A phenylalanine sits on a short strand of the addiction module toxin RelE from Candidatus Roizmanbacteria, beside helices bearing leucines and basic residues. This surface is the target of the nanobody (VHH) examined here.

Target sequence: MRTLVFTEKALKDLQKLDKLAKRRIIKTLHQFRLDDQEALPLTGSWKNWYKLRVGNYRILLTKERNNIWIVGYLRHRKEVYKKK

Starting nanobody: QLQLQESGPGLVKPSETLSLTCTVSGGSINSKGVLDSWIRQPPGKGLEWIGHIFDGRSTDYNPSLKNRVTISVDTSKNQFSLKLSSVTAADTAVYYCARLELSPVFTYSRGQGTLVTVSS

Structure prediction before any mutation:
Amino acid sequence: MRTLVFTEKALKDLQKLDKLAKRRIIKTLHQFRLDDQEALPLTGSWKNWYKLRVGNYRILLTKERNNIWIVGYLRHRKEVYKKK
Amino acid sequence: QLQLQESGPGLVKPSETLSLTCTVSGGSINSKGVLDSWIRQPPGKGLEWIGHIFDGRSTDYNPSLKNRVTISVDTSKNQFSLKLSSVTAADTAVYYCARLELSPVFTYSRGQGTLVTVSS
Repeated sequence: MRTLVFTEKALKDLQKLDKLAKRRIIKTLHQFRLDDQEALPLTGSWKNWYKLRVGNYRILLTKERNNIWIVGYLRHRKEVYKKK
Repeated sequence: QLQLQESGPGLVKPSETLSLTCTVSGGSINSKGVLDSWIRQPPGKGLEWIGHIFDGRSTDYNPSLKNRVTISVDTSKNQFSLKLSSVTAADTAVYYCARLELSPVFTYSRGQGTLVTVSS
């Protein structure tokens, strides 16, 4: 089981989404917390970051230690590589 | 020590409104980054999401319940409530309230549940 830590930025990102997108993202985060989903690594300036795909959105996370994951951003798939 | 406790009648007559209350202790109903939810489990079936209220303000409901659901908050009592209108025997279930805390740590808490029987 993973521990997820939400940033204030990620919470604000979530609050801007429509109801269906929120529901799907929260479900995916539950699955990831329970080890039922895997995140894909990012590269370049996003080294050590990972993404989870949820429709047209991406959950951007980074791994700290001991199954502790920081949920940093929720972005549209076209905006994933924008400045942190 | 967040605790959630369901309360309300265990027996409801068909066509009437099922009304349950969840009392939150060890946390505030007005906390940011929380989803307060109602879930049920009919006898011999899996868990079914009824709906939630996000940050005590934004509601979202299971569309299969055909707009029979209202979730509301009473900040003075630190409670949130479920009303399910026009009940039938199909609404007989163990009802749970739950809180998902997103921030700072993603944490799930669920009450012990309360059986509600819909019967003449």

All structures and effects on binding are computational predictions, presumably reasonable but not measured. Numbering runs sequentially along each chain and follows no antibody scheme.

At the outset, the binder's CDR3 pairs with the target's strand at Leu4 and Phe6, while CDR2 meets target Gln15, Lys19 and Arg23. Each mutant is made from, and compared with, the incumbent, the best design so far.

## Mutant 1: Gly33Tyr/Phe106Ala

Binder Gly33, in CDR1, grazes target Leu11. Phe106, in CDR3, shares a backbone hydrogen bond with target Leu4 and lies against a patch formed by Leu4, Phe6, Leu29, His30 and Arg33. Per the model, the pair probably lowers affinity. No reliable pose emerges, perhaps because alanine leaves that patch uncovered.

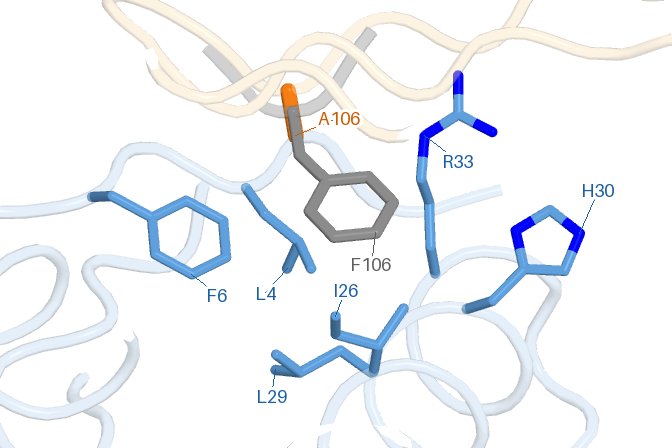
Phe106Ala near target Leu4, Phe6 and His30, with the old side chain gray, the new one orange and target residues blue. In every panel, a dashed line is a polar contact in that particular model; only those that persist from model to model count as bonds in the text.

## Mutant 2: Leu102Trp/Val105Thr

In CDR3, Leu102 rests on target Leu11 and Leu14, and Val105 skims the target's strand. For predicted binding, the change is strongly detrimental. The complex is uncertain; tryptophan may be too bulky for the leucine contact, though threonine could share the blame.

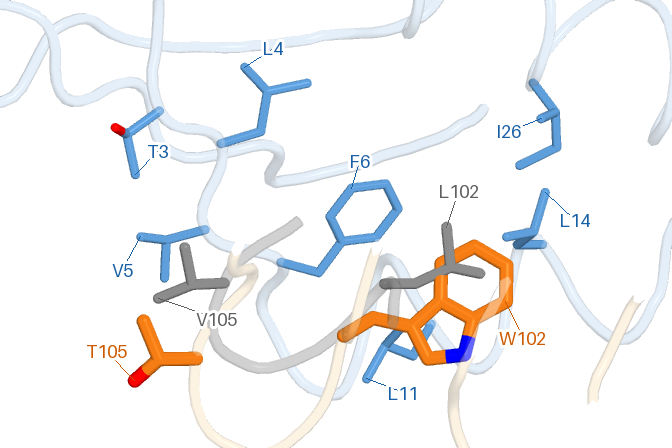
Leu102Trp/Val105Thr beside target Val5, Leu11 and Leu14.

## Mutant 3: Ser58Arg/Phe106Leu

Ser58, in CDR2, just reaches target Lys19, while Phe106 covers the patch around target Phe6. This pair merits a look because it severely impairs modelled binding. The binder has no dependable placement. Leucine may be too small to replace the ring, and arginine may be repelled by the nearby lysine.

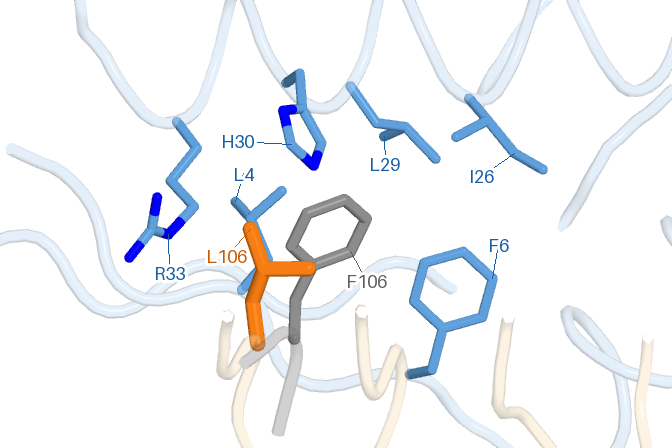
Phe106Leu laid onto the incumbent's pose, among target Leu4, Phe6 and Leu29.

## Mutant 4: Ser103Lys/Phe106Ser

Ser103, in CDR3, brushes target Phe6 and Leu11, near the patch occupied by binder Phe106. The model suggests a steep fall in affinity and settles on no pose. A small polar serine, with nothing else standing in for the ring, plausibly leaves nonpolar surface bare.

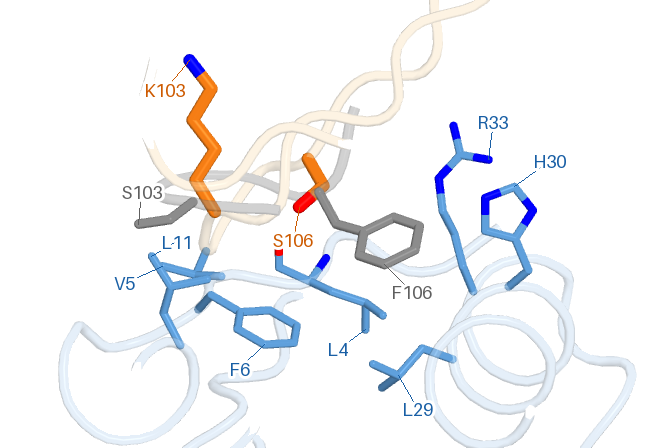
Ser103Lys/Phe106Ser superposed on the incumbent's pose, with target Leu4, Phe6 and Leu11.

## Mutant 5: Asp60Ile/Tyr108Arg

Asp60, in CDR2, touches target Lys19 and forms a salt bridge with Arg23; Tyr108, in CDR3, leans on target His30. As far as computed binding goes, the pair is very harmful. New contacts are unresolved, but removing an acid and adding a base probably suits this basic surface poorly.

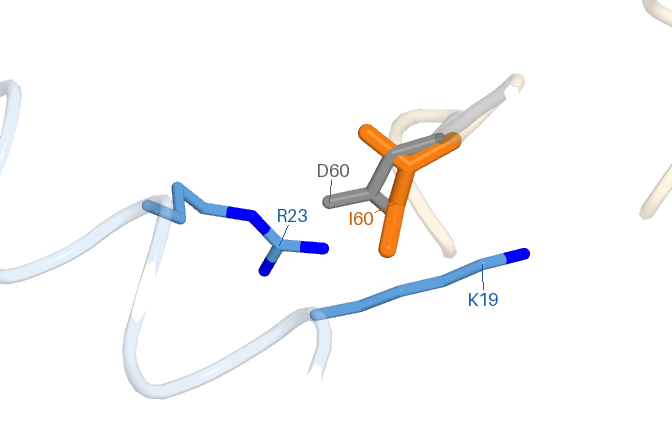
Asp60Ile laid onto the incumbent's pose, beside target Lys19 and Arg23.

## Mutant 6: Phe54Asn/Tyr61Trp

In CDR2, Phe54 lies against target Gln15, and Tyr61 scarcely meets target Arg23. The mutant is instructive because it greatly weakens predicted binding. Its geometry is doubtful. Losing the flat packing face at 54 is one possible cause, and added bulk at 61 another.

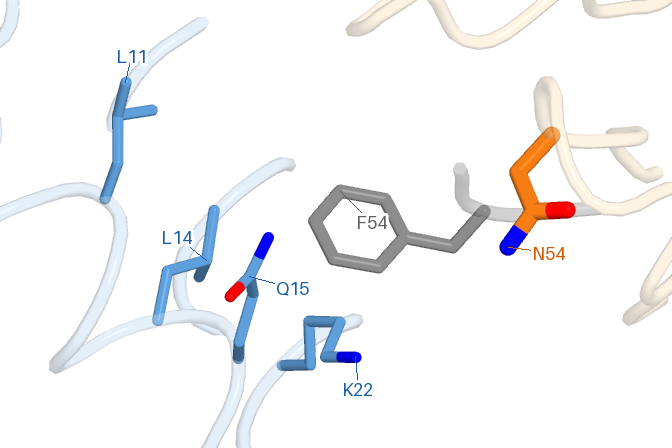
Phe54Asn near target Leu14, Gln15 and Lys22.

## Mutant 7: Leu100Ser/Leu102Gln

Of these CDR3 leucines, Leu100 contacts target His30, and Leu102 contacts target Leu11 and Leu14. According to the model, replacing both probably cuts affinity sharply. No convincing arrangement appears, as might follow when two nonpolar contacts give way to side chains that prefer water.

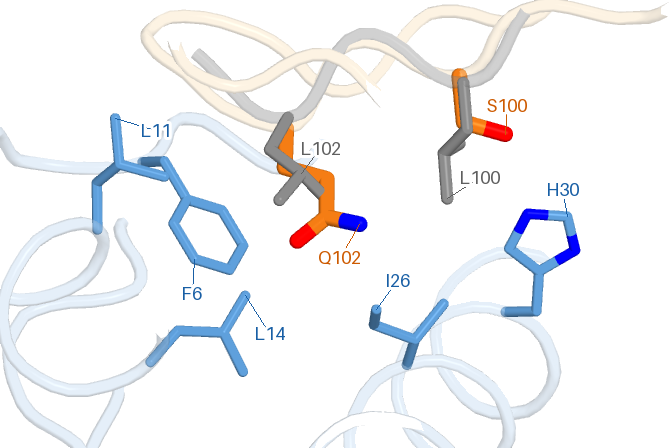
Leu100Ser/Leu102Gln overlaid on the incumbent's pose, with target Leu11, Leu14 and His30.

## Mutant 8: Phe54Lys/Asp60Glu

Binder Phe54 meets target Gln15, and binder Asp60 pairs with target Arg23. In terms of expected binding, the combination is detrimental. The pose is unreliable. Glutamate keeps the charge but lengthens its reach, while lysine trades a ring for a positive charge near target lysines; either could be responsible.

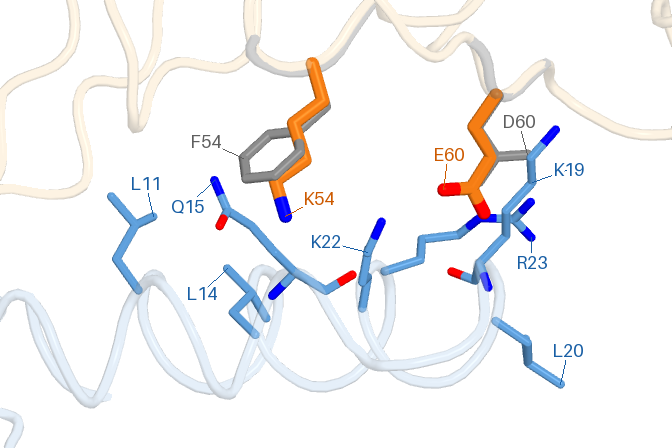
Phe54Lys/Asp60Glu placed on the incumbent's pose, near target Gln15, Lys19 and Arg23.

## Mutant 9: Gly33Tyr/Pro104Gly

Binder Gly33 offers target Leu11 only a glancing contact, and Pro104, in CDR3, bonds backbone to backbone with target Phe6. This pair merits a look because it improves modelled binding, and it becomes the incumbent.

Tyr33 now presses on target Leu11 and Gln15. Gly104 loses the backbone bond and only skims the strand, and binder Leu102 loses its packing against Leu11. The new ring may outweigh these losses, although neither mutation is tested alone. In mutant 1, any benefit of the same tyrosine is presumably masked by the loss of Phe106.

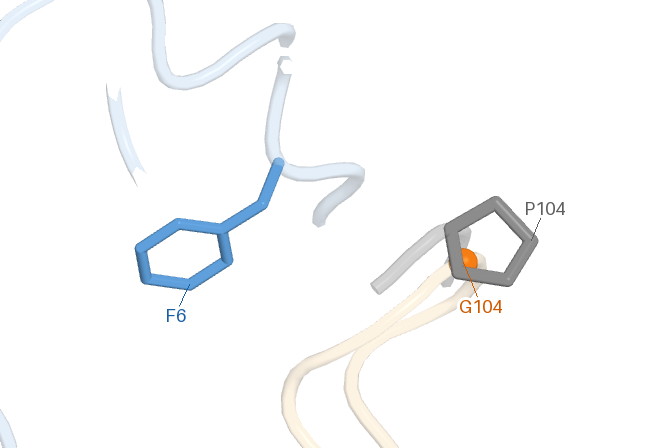
Pro104Gly beside target Phe6.

## Mutant 10: Tyr33Ile/Asp55Gln

Binder Tyr33 spans target Leu11 and Gln15, and Asp55, in CDR2, hydrogen-bonds to that glutamine. Per the model, affinity probably drops a long way. No trustworthy pose remains, possibly because two contacts with Gln15 are disturbed at once.

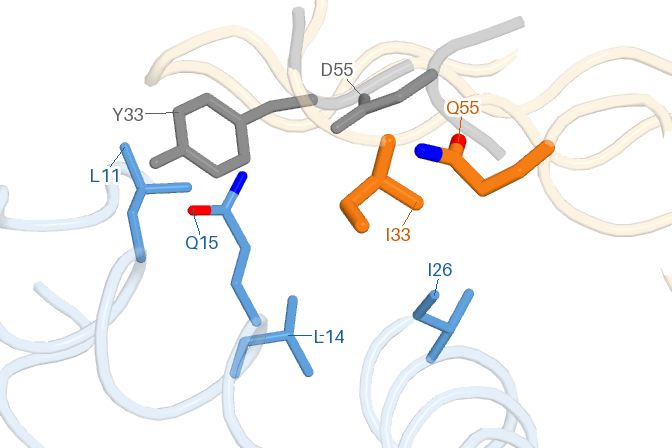
Tyr33Ile/Asp55Gln with target Leu11, Leu14 and Gln15.

## Mutant 11: Ser103Lys/Phe106Gly

Binder Ser103 lightly touches target Leu11, and Phe106 still fills the patch around target Phe6. For predicted binding, the pair is highly damaging. Contacts cannot be assigned, but glycine leaves no side chain for the patch and may also loosen the loop.

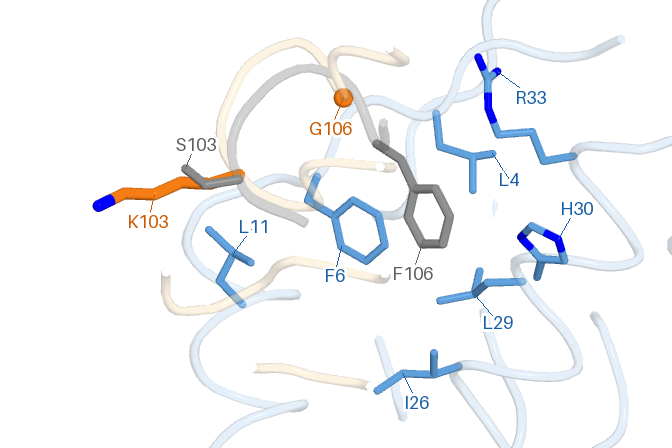
Ser103Lys/Phe106Gly among target Phe6, Leu11 and His30.

## Mutant 12: Ser58Asp/Phe106Gly

Binder Ser58 sits at the fringe of target Lys19, while Phe106 bridges the target's strand and helix. The mutant is notable because it badly impairs computed binding. Its placement is unclear. An acid should suit the nearby lysine, so the missing ring is the likelier cause.

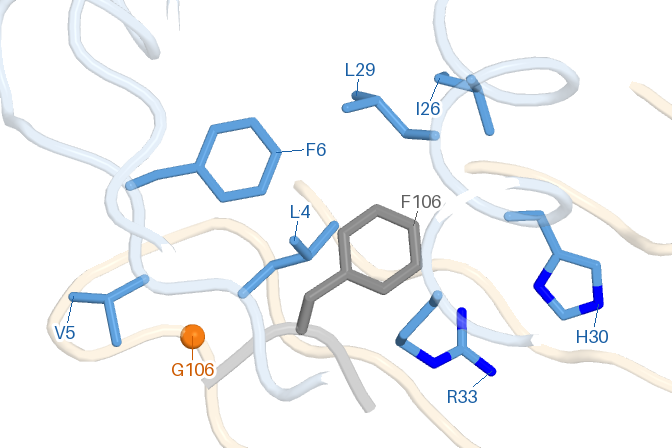
Phe106Gly facing target Leu4, Phe6, Leu29 and Arg33.

## Mutant 13: Asp60Tyr/Gly104Ile

Binder Asp60 holds the salt bridge to target Arg23, and Gly104 lies loosely along the target's strand. The model points to a large loss of affinity, with no clear pose. Tyrosine cannot supply the negative charge, and branched isoleucine may hinder the loop's approach to the strand.

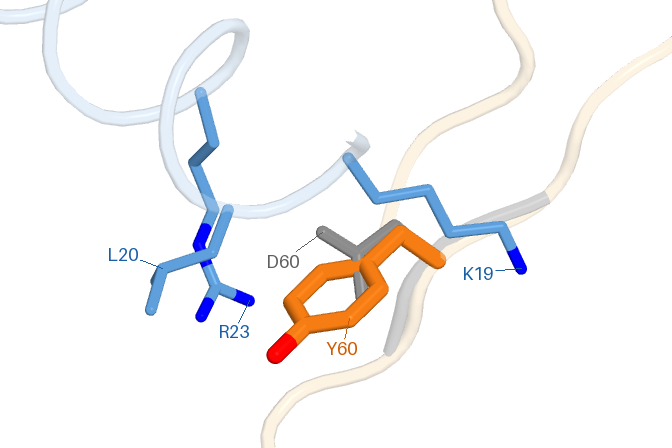
Asp60Tyr laid onto the incumbent's pose, near target Lys19, Leu20 and Arg23.

## Mutant 14: Leu102Ile/Gly104Ile

In the incumbent, Leu102 rests on target Phe6, and Gly104 grazes target Leu4, Val5 and Phe6. Where modelled binding is concerned, the pair is severely detrimental. The structure is too uncertain to explain why, though two side chains branching close to the backbone could strain CDR3.

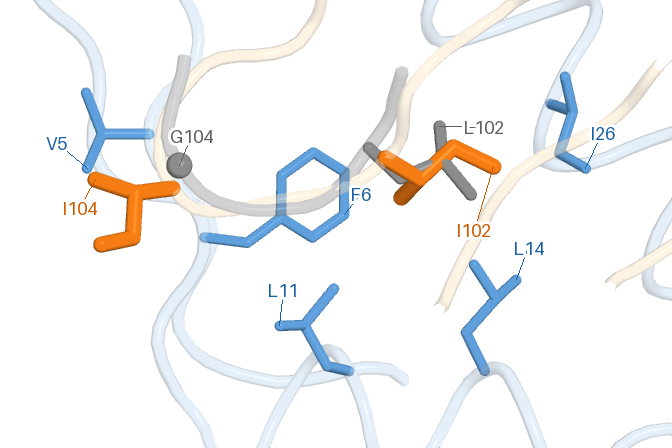
Leu102Ile/Gly104Ile beside target Val5, Phe6 and Leu11.

## Mutant 15: Leu100Trp/Phe106Ser

Binder Leu100 now only brushes target Ile26 and His30, while Phe106 covers the adjoining patch. This pair deserves attention because it greatly improves predicted binding, and it becomes the incumbent.

Trp100 takes over the former partners of Phe106: target Leu4, Phe6, Leu29, His30 and Arg33. Ser106 keeps the backbone pairing with Leu4, adds another hydrogen bond to that residue's backbone and touches Phe6. Elsewhere, the bond between binder position 104 and target Phe6 returns, Leu102 regains target Leu11, and Phe54 reaches target Leu14.

Since Phe106Ser also appears in mutant 4, which lacks the tryptophan and fares badly, the likely explanation is compensation. The patch seems to need a large ring, and once position 100 supplies one, position 106 is free to take a polar role.

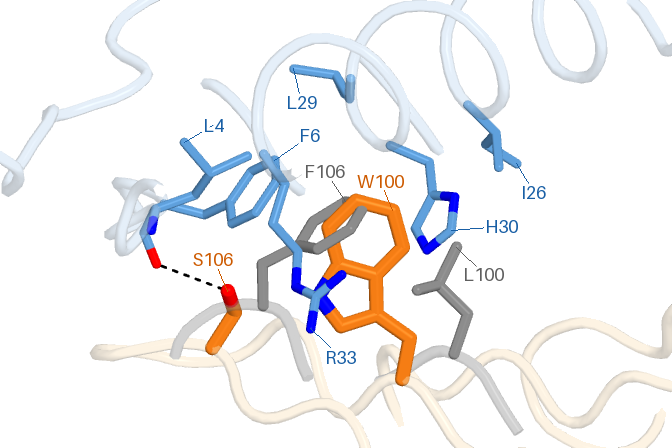
Leu100Trp/Phe106Ser with target Leu4, Phe6, Leu29, His30 and Arg33.

## Mutant 16: Asp55Gly/Ser58Asp

Binder Asp55 hydrogen-bonds to target Gln15, and Ser58 barely reaches target Lys22. Per the model, the pair probably leaves affinity about the same, so the incumbent stays. Gly55 makes no lasting contact, while Asp58 forms a salt bridge with Lys22. One polar interaction may simply offset the other.

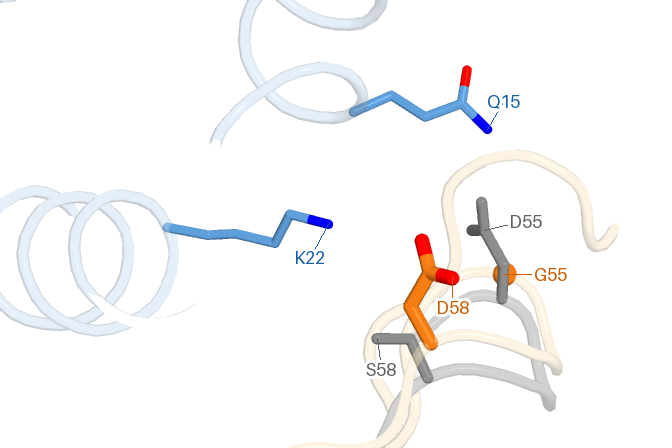
Asp55Gly/Ser58Asp beside target Gln15 and Lys22.

## What the target asks of a binder

The best design is mutant 15, which carries Gly33Tyr/Leu100Trp/Pro104Gly/Phe106Ser. It has a confidently modelled interface and is predicted to bind far better than the start.

Final sequence: QLQLQESGPGLVKPSETLSLTCTVSGGSINSKYVLDSWIRQPPGKGLEWIGHIFDGRSTDYNPSLKNRVTISVDTSKNQFSLKLSSVTAADTAVYYCARWELSGVSTYSRGQGTLVTVSS

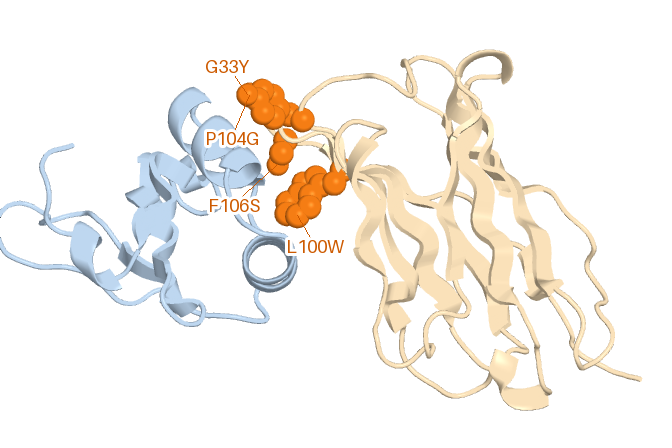
The whole final complex, with the target pale blue, the binder pale orange and side chains that differ from the start as orange spheres.

Above all, the predictions favor a large aromatic side chain on the target patch of Leu4, Phe6, Leu29, His30 and Arg33. The best arrangement tried uses binder Trp100 with a small, hydrogen-bonding Ser106, while the backbone at 104 and 106 pairs with the target's strand.

Around target Leu11, Leu14 and Gln15, they favor rings at binder positions 33 and 54 and leucine at 102. The target's basic stretch suits acids: binder Asp60 pairs with Arg23, and the bond from Asp55 to target Gln15 appears exchangeable for a bridge from Asp58 to target Lys22. Binder Leu35, Trp49 and Thr59 also make contact but are untested, and Val105 and Tyr108 add packing.

The predictions disfavor removing the ring at 106 without a replacement, making both 100 and 102 polar, placing isoleucine at 104, replacing Asp60 and adding positive charge. Because every mutation comes with a partner, these preferences are firmer for combinations than for single residues.